# Designing an antibody Fv against Flagellar assembly protein H

The target is Flagellar assembly protein H from Nitrincola: MISADDEERRLAFVRQRAMHDEATLLKEAREGGFEQGIAQGLEKGRQAQMSETALKLIVRTEMDDVMIAELSGLSVGQVEQLRLKANH

The starting Fv, numbered sequentially along each chain: VH: EVQLQQSGAELVKPGASVKLSCTASGFTFTSNMVHWVKQRPEQGLEWIGRIYPKYQLPKYDPKFQGKATITADTSSNAAYLQLSSLTSEDTAVYFCARSEGVIRYWGQGTLVTVSS VL: DIVLTQSPASLAVSLGQRATISCRASESVSFLGITLLHWYQQKPGQPPKLLIYRASNRESGIPTRFSGSGSRTDFTLTINPVEADDVATYYCQQGLSRPAAFGGGTKLEIK

Predicted starting complex, target first:
């Protein structure tokens, strides 16, 4: 098993970047009253990025689904569906 | 604990096929990859391929395509390596191994001797 | 295919000294900030045993005298101090792409 500290450090870097972009857009939406619509769009963008990351890991590496879920931010079930579609 | 028990040594003739087994205890195969690794006498380790038993998805080093067939049976908690058209180059110890993010647990190895 | 080249092929080190084993990859074994280079120890008649995963992480139960370092294509396994129990062959292995190849091995002996 990869050390929990290393996994947390790597995941934190990904989350920090995503949260910075999200915070900027959310601040602008609150000023304009679009908070709900912007939050939904940011969440869809985050899910798409996580899926893209997971798919890259599935195709490019020999990692198992549990590790890919931790590194991508998806659930194990979501990674499983991606692996089935990728046939990898 | 986690154990991988491999089948016993094989003495076979050139041209024959052999099927080696690797049985897990202490866990189920469904969520992890199982790898097969070849080691010829006094030589290094060669990765043959792996299977993800949950998906029944074998993948191989291209140089073992056609030589090796990797299968898994989740009901018996076992993985298998079949080697076909055996030659003296196939004389080796064959290890099964389980990955958890990395290849972490190894079976004891099975010696296959191809002798005319 | 990613080729792993280990050096030296063999070395002899006095008890208590430092042993340094190199592994060079023909292409980067890092992807998305994750390094997929691992080190194994194999004693005669035994299966390989995981020592270091993802370049620098010690496996549970491995003594602190084993350490790994490096990035992208150049990696080092360091054993300091060397003890008699360390007589073995050491392999690097990459998990980035198929085939998940091993290096050629480095045999460590006590002189």

Every structure and binding outcome here is a prediction, and nothing has been measured.

## Around target Glu80 and Glu62

Would passing over arginine in place of VH Lys54, with phenylalanine in place of VH Ser99, mean missing a better binder? Yes, the pair is predicted to bind better, and it becomes the reference on which further edits are made. VH Arg54 keeps lysine's salt bridge to target Glu80, while VH Phe99 rests against target Asp64, which serine only grazes. Either edit could supply the gain.

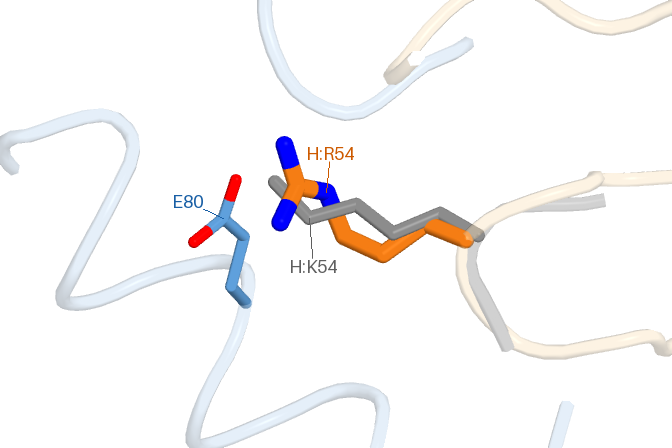
Arginine (orange) in place of VH Lys54 (gray), with target Glu80 (blue). Here and below, any dashes link polar atoms that lie close in one sampled model; some don't hold up in repeat predictions, and the text doesn't count them.

Is the version with serine in place of VL Gly95 and alanine in place of VL Arg98 a better binder? No, it is predicted to be on par, so the reference stays. Serine, like glycine, hardly reaches target Glu62. Alanine still touches that glutamate but cannot form a salt bridge; VH Lys59 forms one instead, which may compensate.

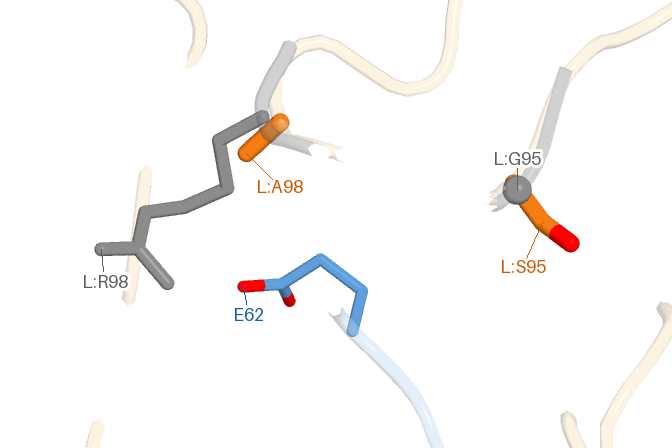
Alanine in place of VL Arg98 and serine in place of VL Gly95, with target Glu62.

Does tyrosine in place of VH Arg54, with serine in place of VL Arg54, strengthen or weaken binding? It is predicted to weaken it. Tyrosine lies against target Glu80 without pairing with its charge, and serine gives up a faint contact with target Met67. The step does not separate these losses.

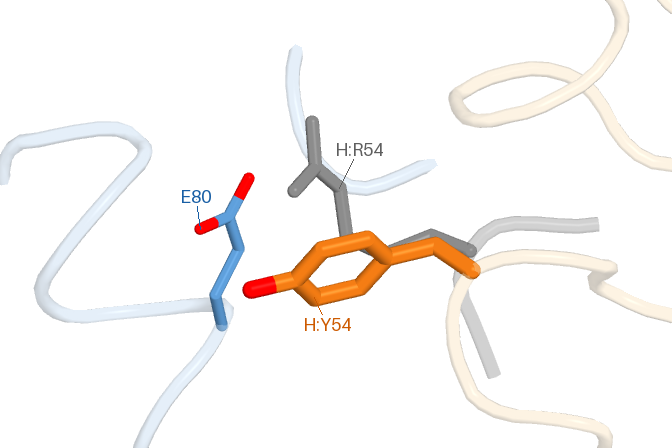
Tyrosine in place of VH Arg54, with target Glu80.

Does lysine in place of both VH Tyr52 and VL Arg98 weaken binding? Yes, predicted binding falls sharply. The tyrosine packs against target Asp64, Asp65 and Arg83, and hydrogen-bonds to Asp65 through both backbone and side chain. Lysine keeps only the contact with the like-charged target Arg83. VL Lys98 also lets go of target Glu62, so the hold on the acidic stretch appears to loosen at both ends.

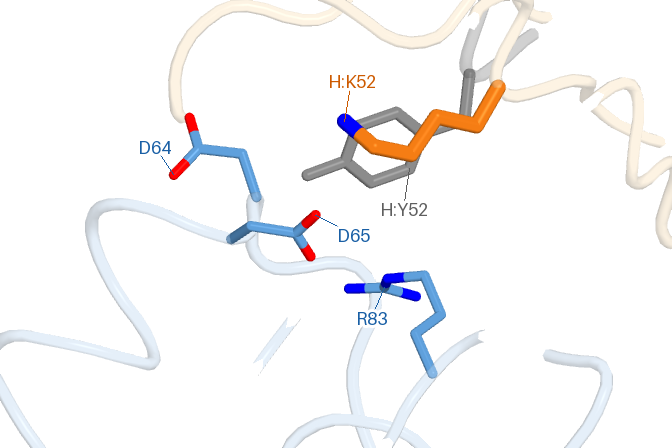
Lysine in place of VH Tyr52, with target Asp64, Asp65 and Arg83.

## The target's C-terminus and hydrophobic patch

Is the binder improved by glycine in place of VH Gln56 and aspartate in place of VH Leu57? It appears not; predicted binding holds level. VH position 56 makes no lasting contact either way. Leucine leans on target Asn87 and His88, whereas aspartate only brushes Asn87, suggesting that this packing contributes little.

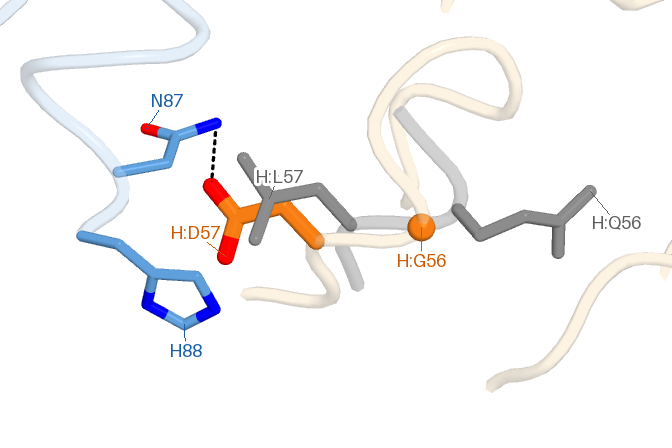
Aspartate in place of VH Leu57 and glycine in place of VH Gln56, with target Asn87 and His88.

With valine in place of VL Ile34 and phenylalanine in place of VL Leu36, does the Fv bind less or more tightly? About equally, as modelled. The shorter valine keeps target Leu71 but loses Met63, while phenylalanine covers target Met63 and adds Met67. One hydrophobic contact may offset the other.

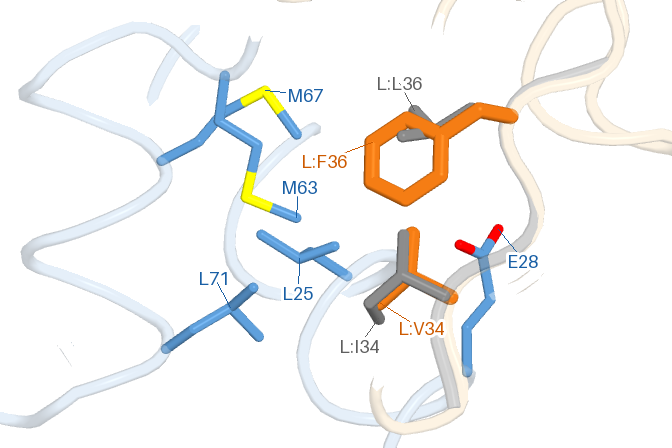
Valine in place of VL Ile34 and phenylalanine in place of VL Leu36, with target Met63, Met67 and Leu71, the old binder overlaid on the new pose.

Would skipping leucine in place of both VH Gly101 and VL Gly95 mean missing a better binder? No, predicted binding declines steeply. VH Leu101 reaches target Met67 but loses glycine's backbone hydrogen bond to target Asp64. VL Leu95 gains a backbone bond to target Glu62, yet this does not rescue the pair. The loops may have little room for bulk.

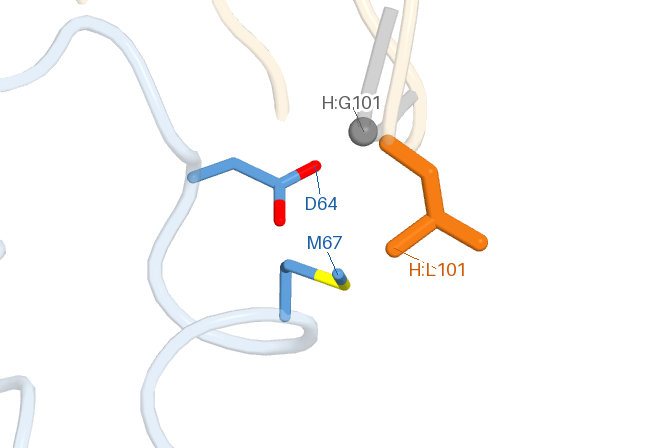
Leucine in place of VH Gly101, with target Asp64 and Met67, the old binder overlaid on the new pose.

Does glutamine in place of VH Arg54, with tryptophan in place of VL Phe31, make a better binder than the reference? No, it is predicted to be poorer. Neutral glutamine loses target Glu80 altogether. Phenylalanine spans target Lys56, Leu57, Arg60 and Thr61, of which the larger tryptophan retains only Leu57. A bigger ring need not pack more fully.

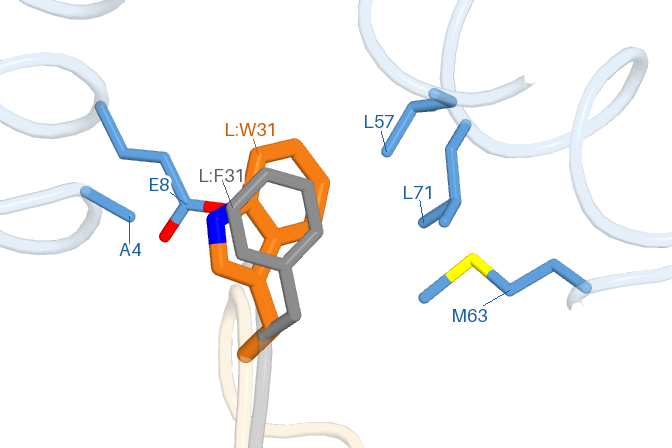
Tryptophan in place of VL Phe31, with target Leu57, Met63 and Leu71, the old binder overlaid on the new pose.

Is tyrosine in place of both VH Leu57 and VL Arg98 expected to strengthen or weaken binding? The prediction is weaker binding. VH Tyr57 keeps target Asn87 but loses His88. VL Tyr98 trades packing and a salt bridge with target Glu62 for a backbone bond to target Arg60, perhaps because the ring shifts how the loop sits.

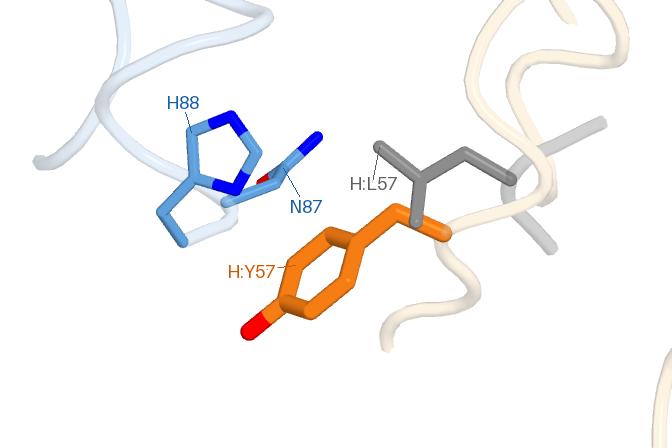
Tyrosine in place of VH Leu57, with target Asn87 and His88.

## The target's acidic stretch, Glu62 to Asp65

Do threonine in place of VH Leu57 and phenylalanine in place of VH Gly101 weaken binding? Yes, they are predicted to. Threonine only skims target Asn87 and His88. Phenylalanine finds target Asp21, Val66 and Met67, but the backbone bond to Asp64 disappears, as it does with leucine. That bond may be worth more than the added packing.

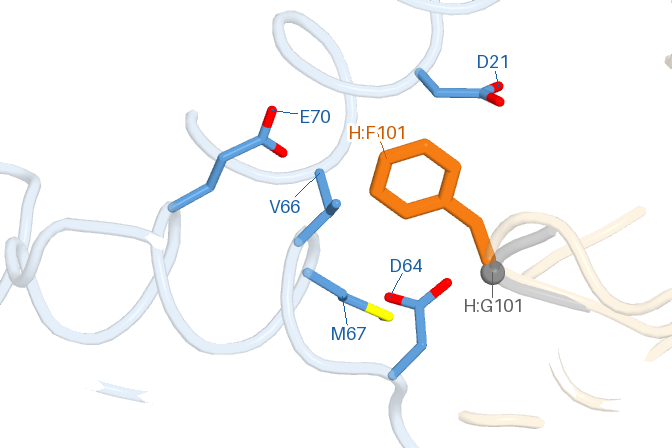
Phenylalanine in place of VH Gly101, with target Asp21, Asp64, Val66 and Met67, the old binder overlaid on the new pose.

Is the binder improved by glutamate in place of VH Tyr55 and aspartate in place of VL Leu96? It appears not; predicted binding worsens greatly. In the reference, the tyrosine hydrogen-bonds to target Asp65 and lies along Glu80, Arg83 and Leu84, while the leucine meets target Thr61 and bonds backbone to backbone with Glu62. The variant cannot be placed reliably, so repulsion between the new acids and this acidic surface is only a plausible explanation.

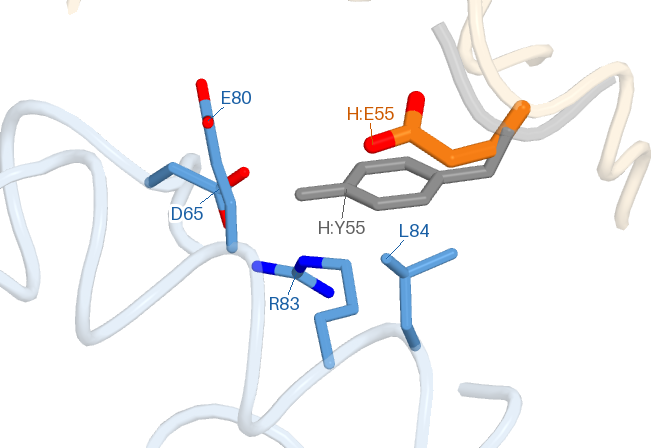
Glutamate in place of VH Tyr55, overlaid on the reference pose, with target Asp65, Glu80, Arg83 and Leu84.

With asparagine in place of VH Arg50 and tyrosine in place of VL Gly95, is the target held less or more tightly? Less tightly, by prediction. Asparagine reduces the salt bridge with target Glu62 to a hydrogen bond. Tyrosine adds contacts with target Glu62 and Met63, but nearby contacts rearrange, and VH Gly101 loses its bond to target Asp64.

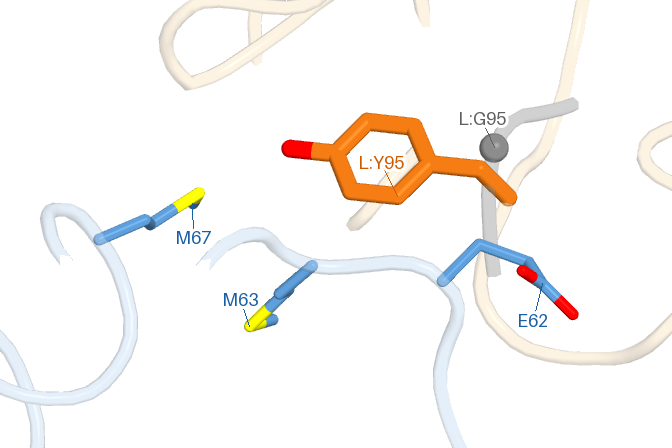
Tyrosine in place of VL Gly95, with target Glu62, Met63 and Met67.

Would leaving out valine in place of VL Ile34, with histidine in place of VL Arg98, mean missing a better binder? No, computed binding declines. Histidine hydrogen-bonds to target Glu62 and the Arg60 backbone, but the salt bridge goes, and VL Phe31 and VL Leu96 both leave target Thr61. Valine again loses target Met63; since that is tolerated in its earlier pairing, histidine is the likelier cause.

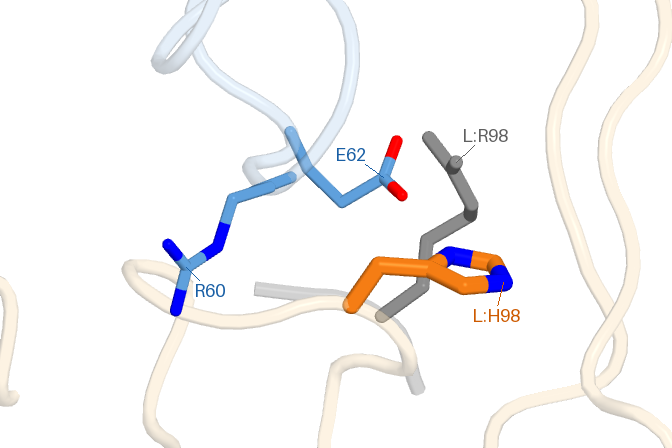
Histidine in place of VL Arg98, with target Arg60 and Glu62, the old binder overlaid on the new pose.

## Where CDR-L1 meets the target's helices

Is the version with asparagine in place of VH Arg54 and arginine in place of VL Leu32 better than the reference? No, the two are predicted to be on par. Asparagine loses target Glu80, and arginine leaves target Leu57 to graze Thr53 and Leu71. VH Tyr52 switches its hydrogen bonding from target Asp65 to Arg83, while VH Arg50 and VH Leu57 gain packing. These shifts may compensate, so the bridge to target Glu80 does not look essential.

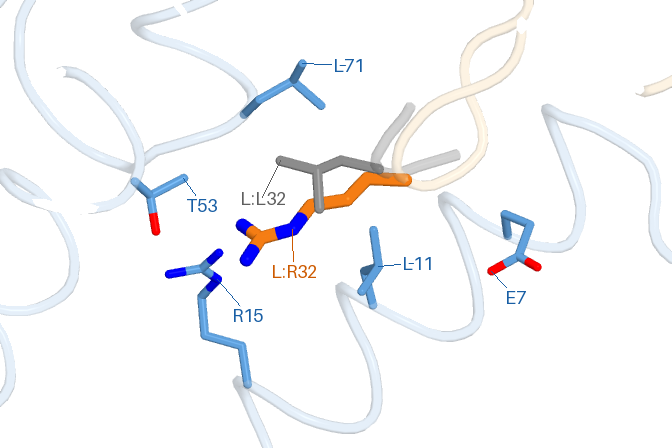
Arginine in place of VL Leu32, with target Thr53 and Leu71, the old binder overlaid on the new pose.

Do asparagine in place of VL Phe31 and phenylalanine in place of VL Leu96 strengthen or weaken binding? They are predicted to weaken it. Small, polar asparagine keeps none of the ring's contacts with target Lys56, Leu57, Arg60 and Thr61. VL Phe96 still meets target Thr61 but loses the backbone bond to Glu62. Either loss could matter.

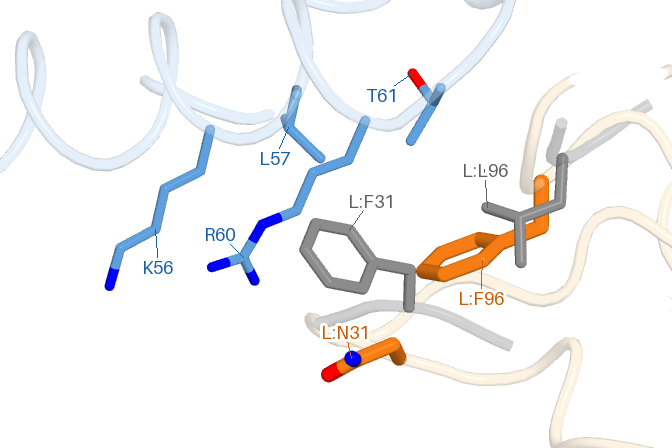
Phenylalanine in place of VL Leu96 and asparagine in place of VL Phe31, with target Lys56, Leu57, Arg60 and Thr61.

Does leucine in place of VH Phe99, with alanine in place of VL Ile34, weaken binding? No, predicted binding looks unaffected. Leucine sits against target Asp64 as phenylalanine does, and alanine keeps target Leu71 while losing Met63. Both positions seem to accept a smaller nonpolar side chain.

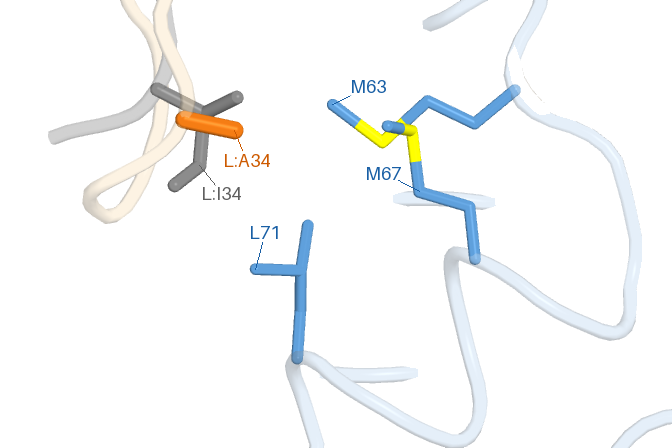
Alanine in place of VL Ile34, with target Met63, Met67 and Leu71.

Is the binder improved by lysine in place of VH Arg50 and tyrosine in place of VL Ile34? It appears not; modelled binding is far worse. Lysine preserves the salt bridge to target Glu62, and tyrosine keeps target Leu71 but loses Met63, just as the tolerated alanine does. Although VH Tyr52 also slips off target Asp64, the contacts do not explain so large a drop.

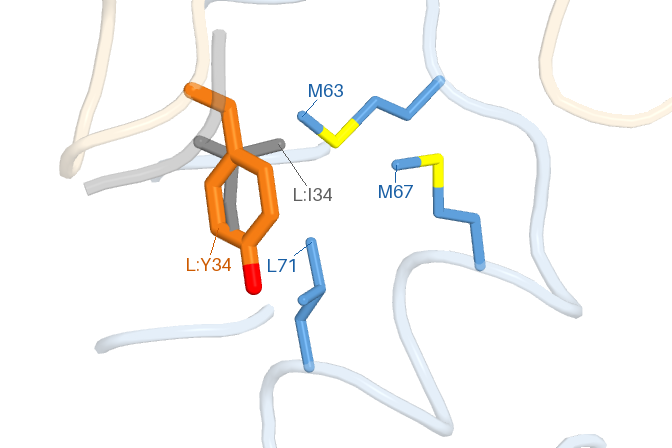
Tyrosine in place of VL Ile34, with target Met63, Met67 and Leu71.

With leucine in place of VL Phe31 and alanine in place of VL Arg98, does the Fv bind less or more tightly? More tightly, by prediction, and this becomes the reference. Leucine only brushes target Leu57 and Thr61. Alanine stays against target Glu62, with VH Lys59 again supplying a salt bridge. The same alanine gives no gain alongside VL Ser95, which hints at a role for leucine, but no step isolates it, and its sparser contacts do not explain the improvement.

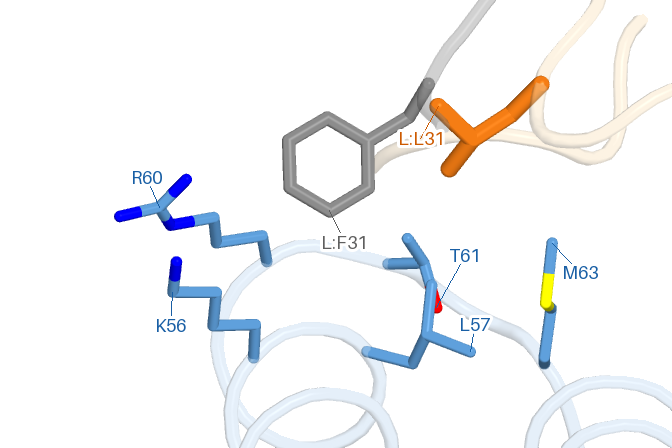
Leucine in place of VL Phe31, with target Lys56, Leu57, Arg60 and Thr61.

## The whole interface

The best design carries arginine in place of VH Lys54, phenylalanine in place of VH Ser99, leucine in place of VL Phe31 and alanine in place of VL Arg98. It is predicted to bind far better than the start, with moderate confidence in the modelled interface.

Its sequence: VH: EVQLQQSGAELVKPGASVKLSCTASGFTFTSNMVHWVKQRPEQGLEWIGRIYPRYQLPKYDPKFQGKATITADTSSNAAYLQLSSLTSEDTAVYFCARFEGVIRYWGQGTLVTVSS VL: DIVLTQSPASLAVSLGQRATISCRASESVSLLGITLLHWYQQKPGQPPKLLIYRASNRESGIPTRFSGSGSRTDFTLTINPVEADDVATYYCQQGLSAPAAFGGGTKLEIK

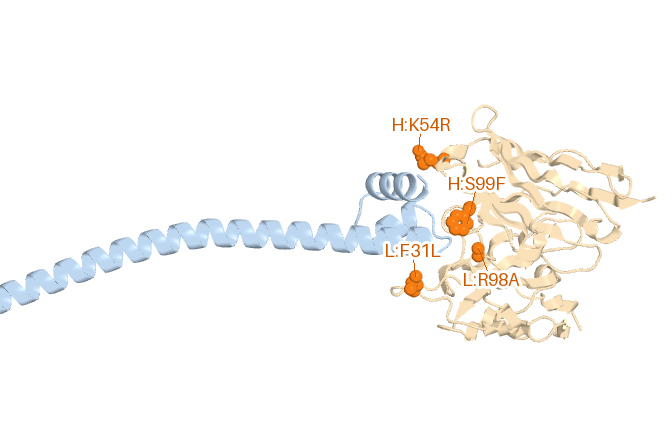
The final complex, with the target pale blue, the binder pale orange and side chains that differ from the start as orange spheres.

The predictions favor a binder centered on the target's acidic stretch, although paired edits make each positional preference an inference. Positive VH Arg50 and VH Lys59 pair with target Glu62. VH Tyr52 and VH Tyr55 combine ring packing with hydrogen bonds to target Asp65. Target Asp64 takes a backbone bond from VH Gly101 and packing from phenylalanine or leucine at VH position 99. VH Arg54 suits target Glu80, though it can be replaceable.

On VL, the predictions favor modest nonpolar side chains: leucine at 31 and 96, isoleucine or something smaller at 34, and alanine at 98. They argue against bulk at VH 101, VL 95 or VL 34, against tryptophan or asparagine at VL 31, and against lysine, tyrosine or histidine at VL 98. They also discourage replacing VH Arg50 or either VH tyrosine, and bringing new negative charge up to the acidic stretch.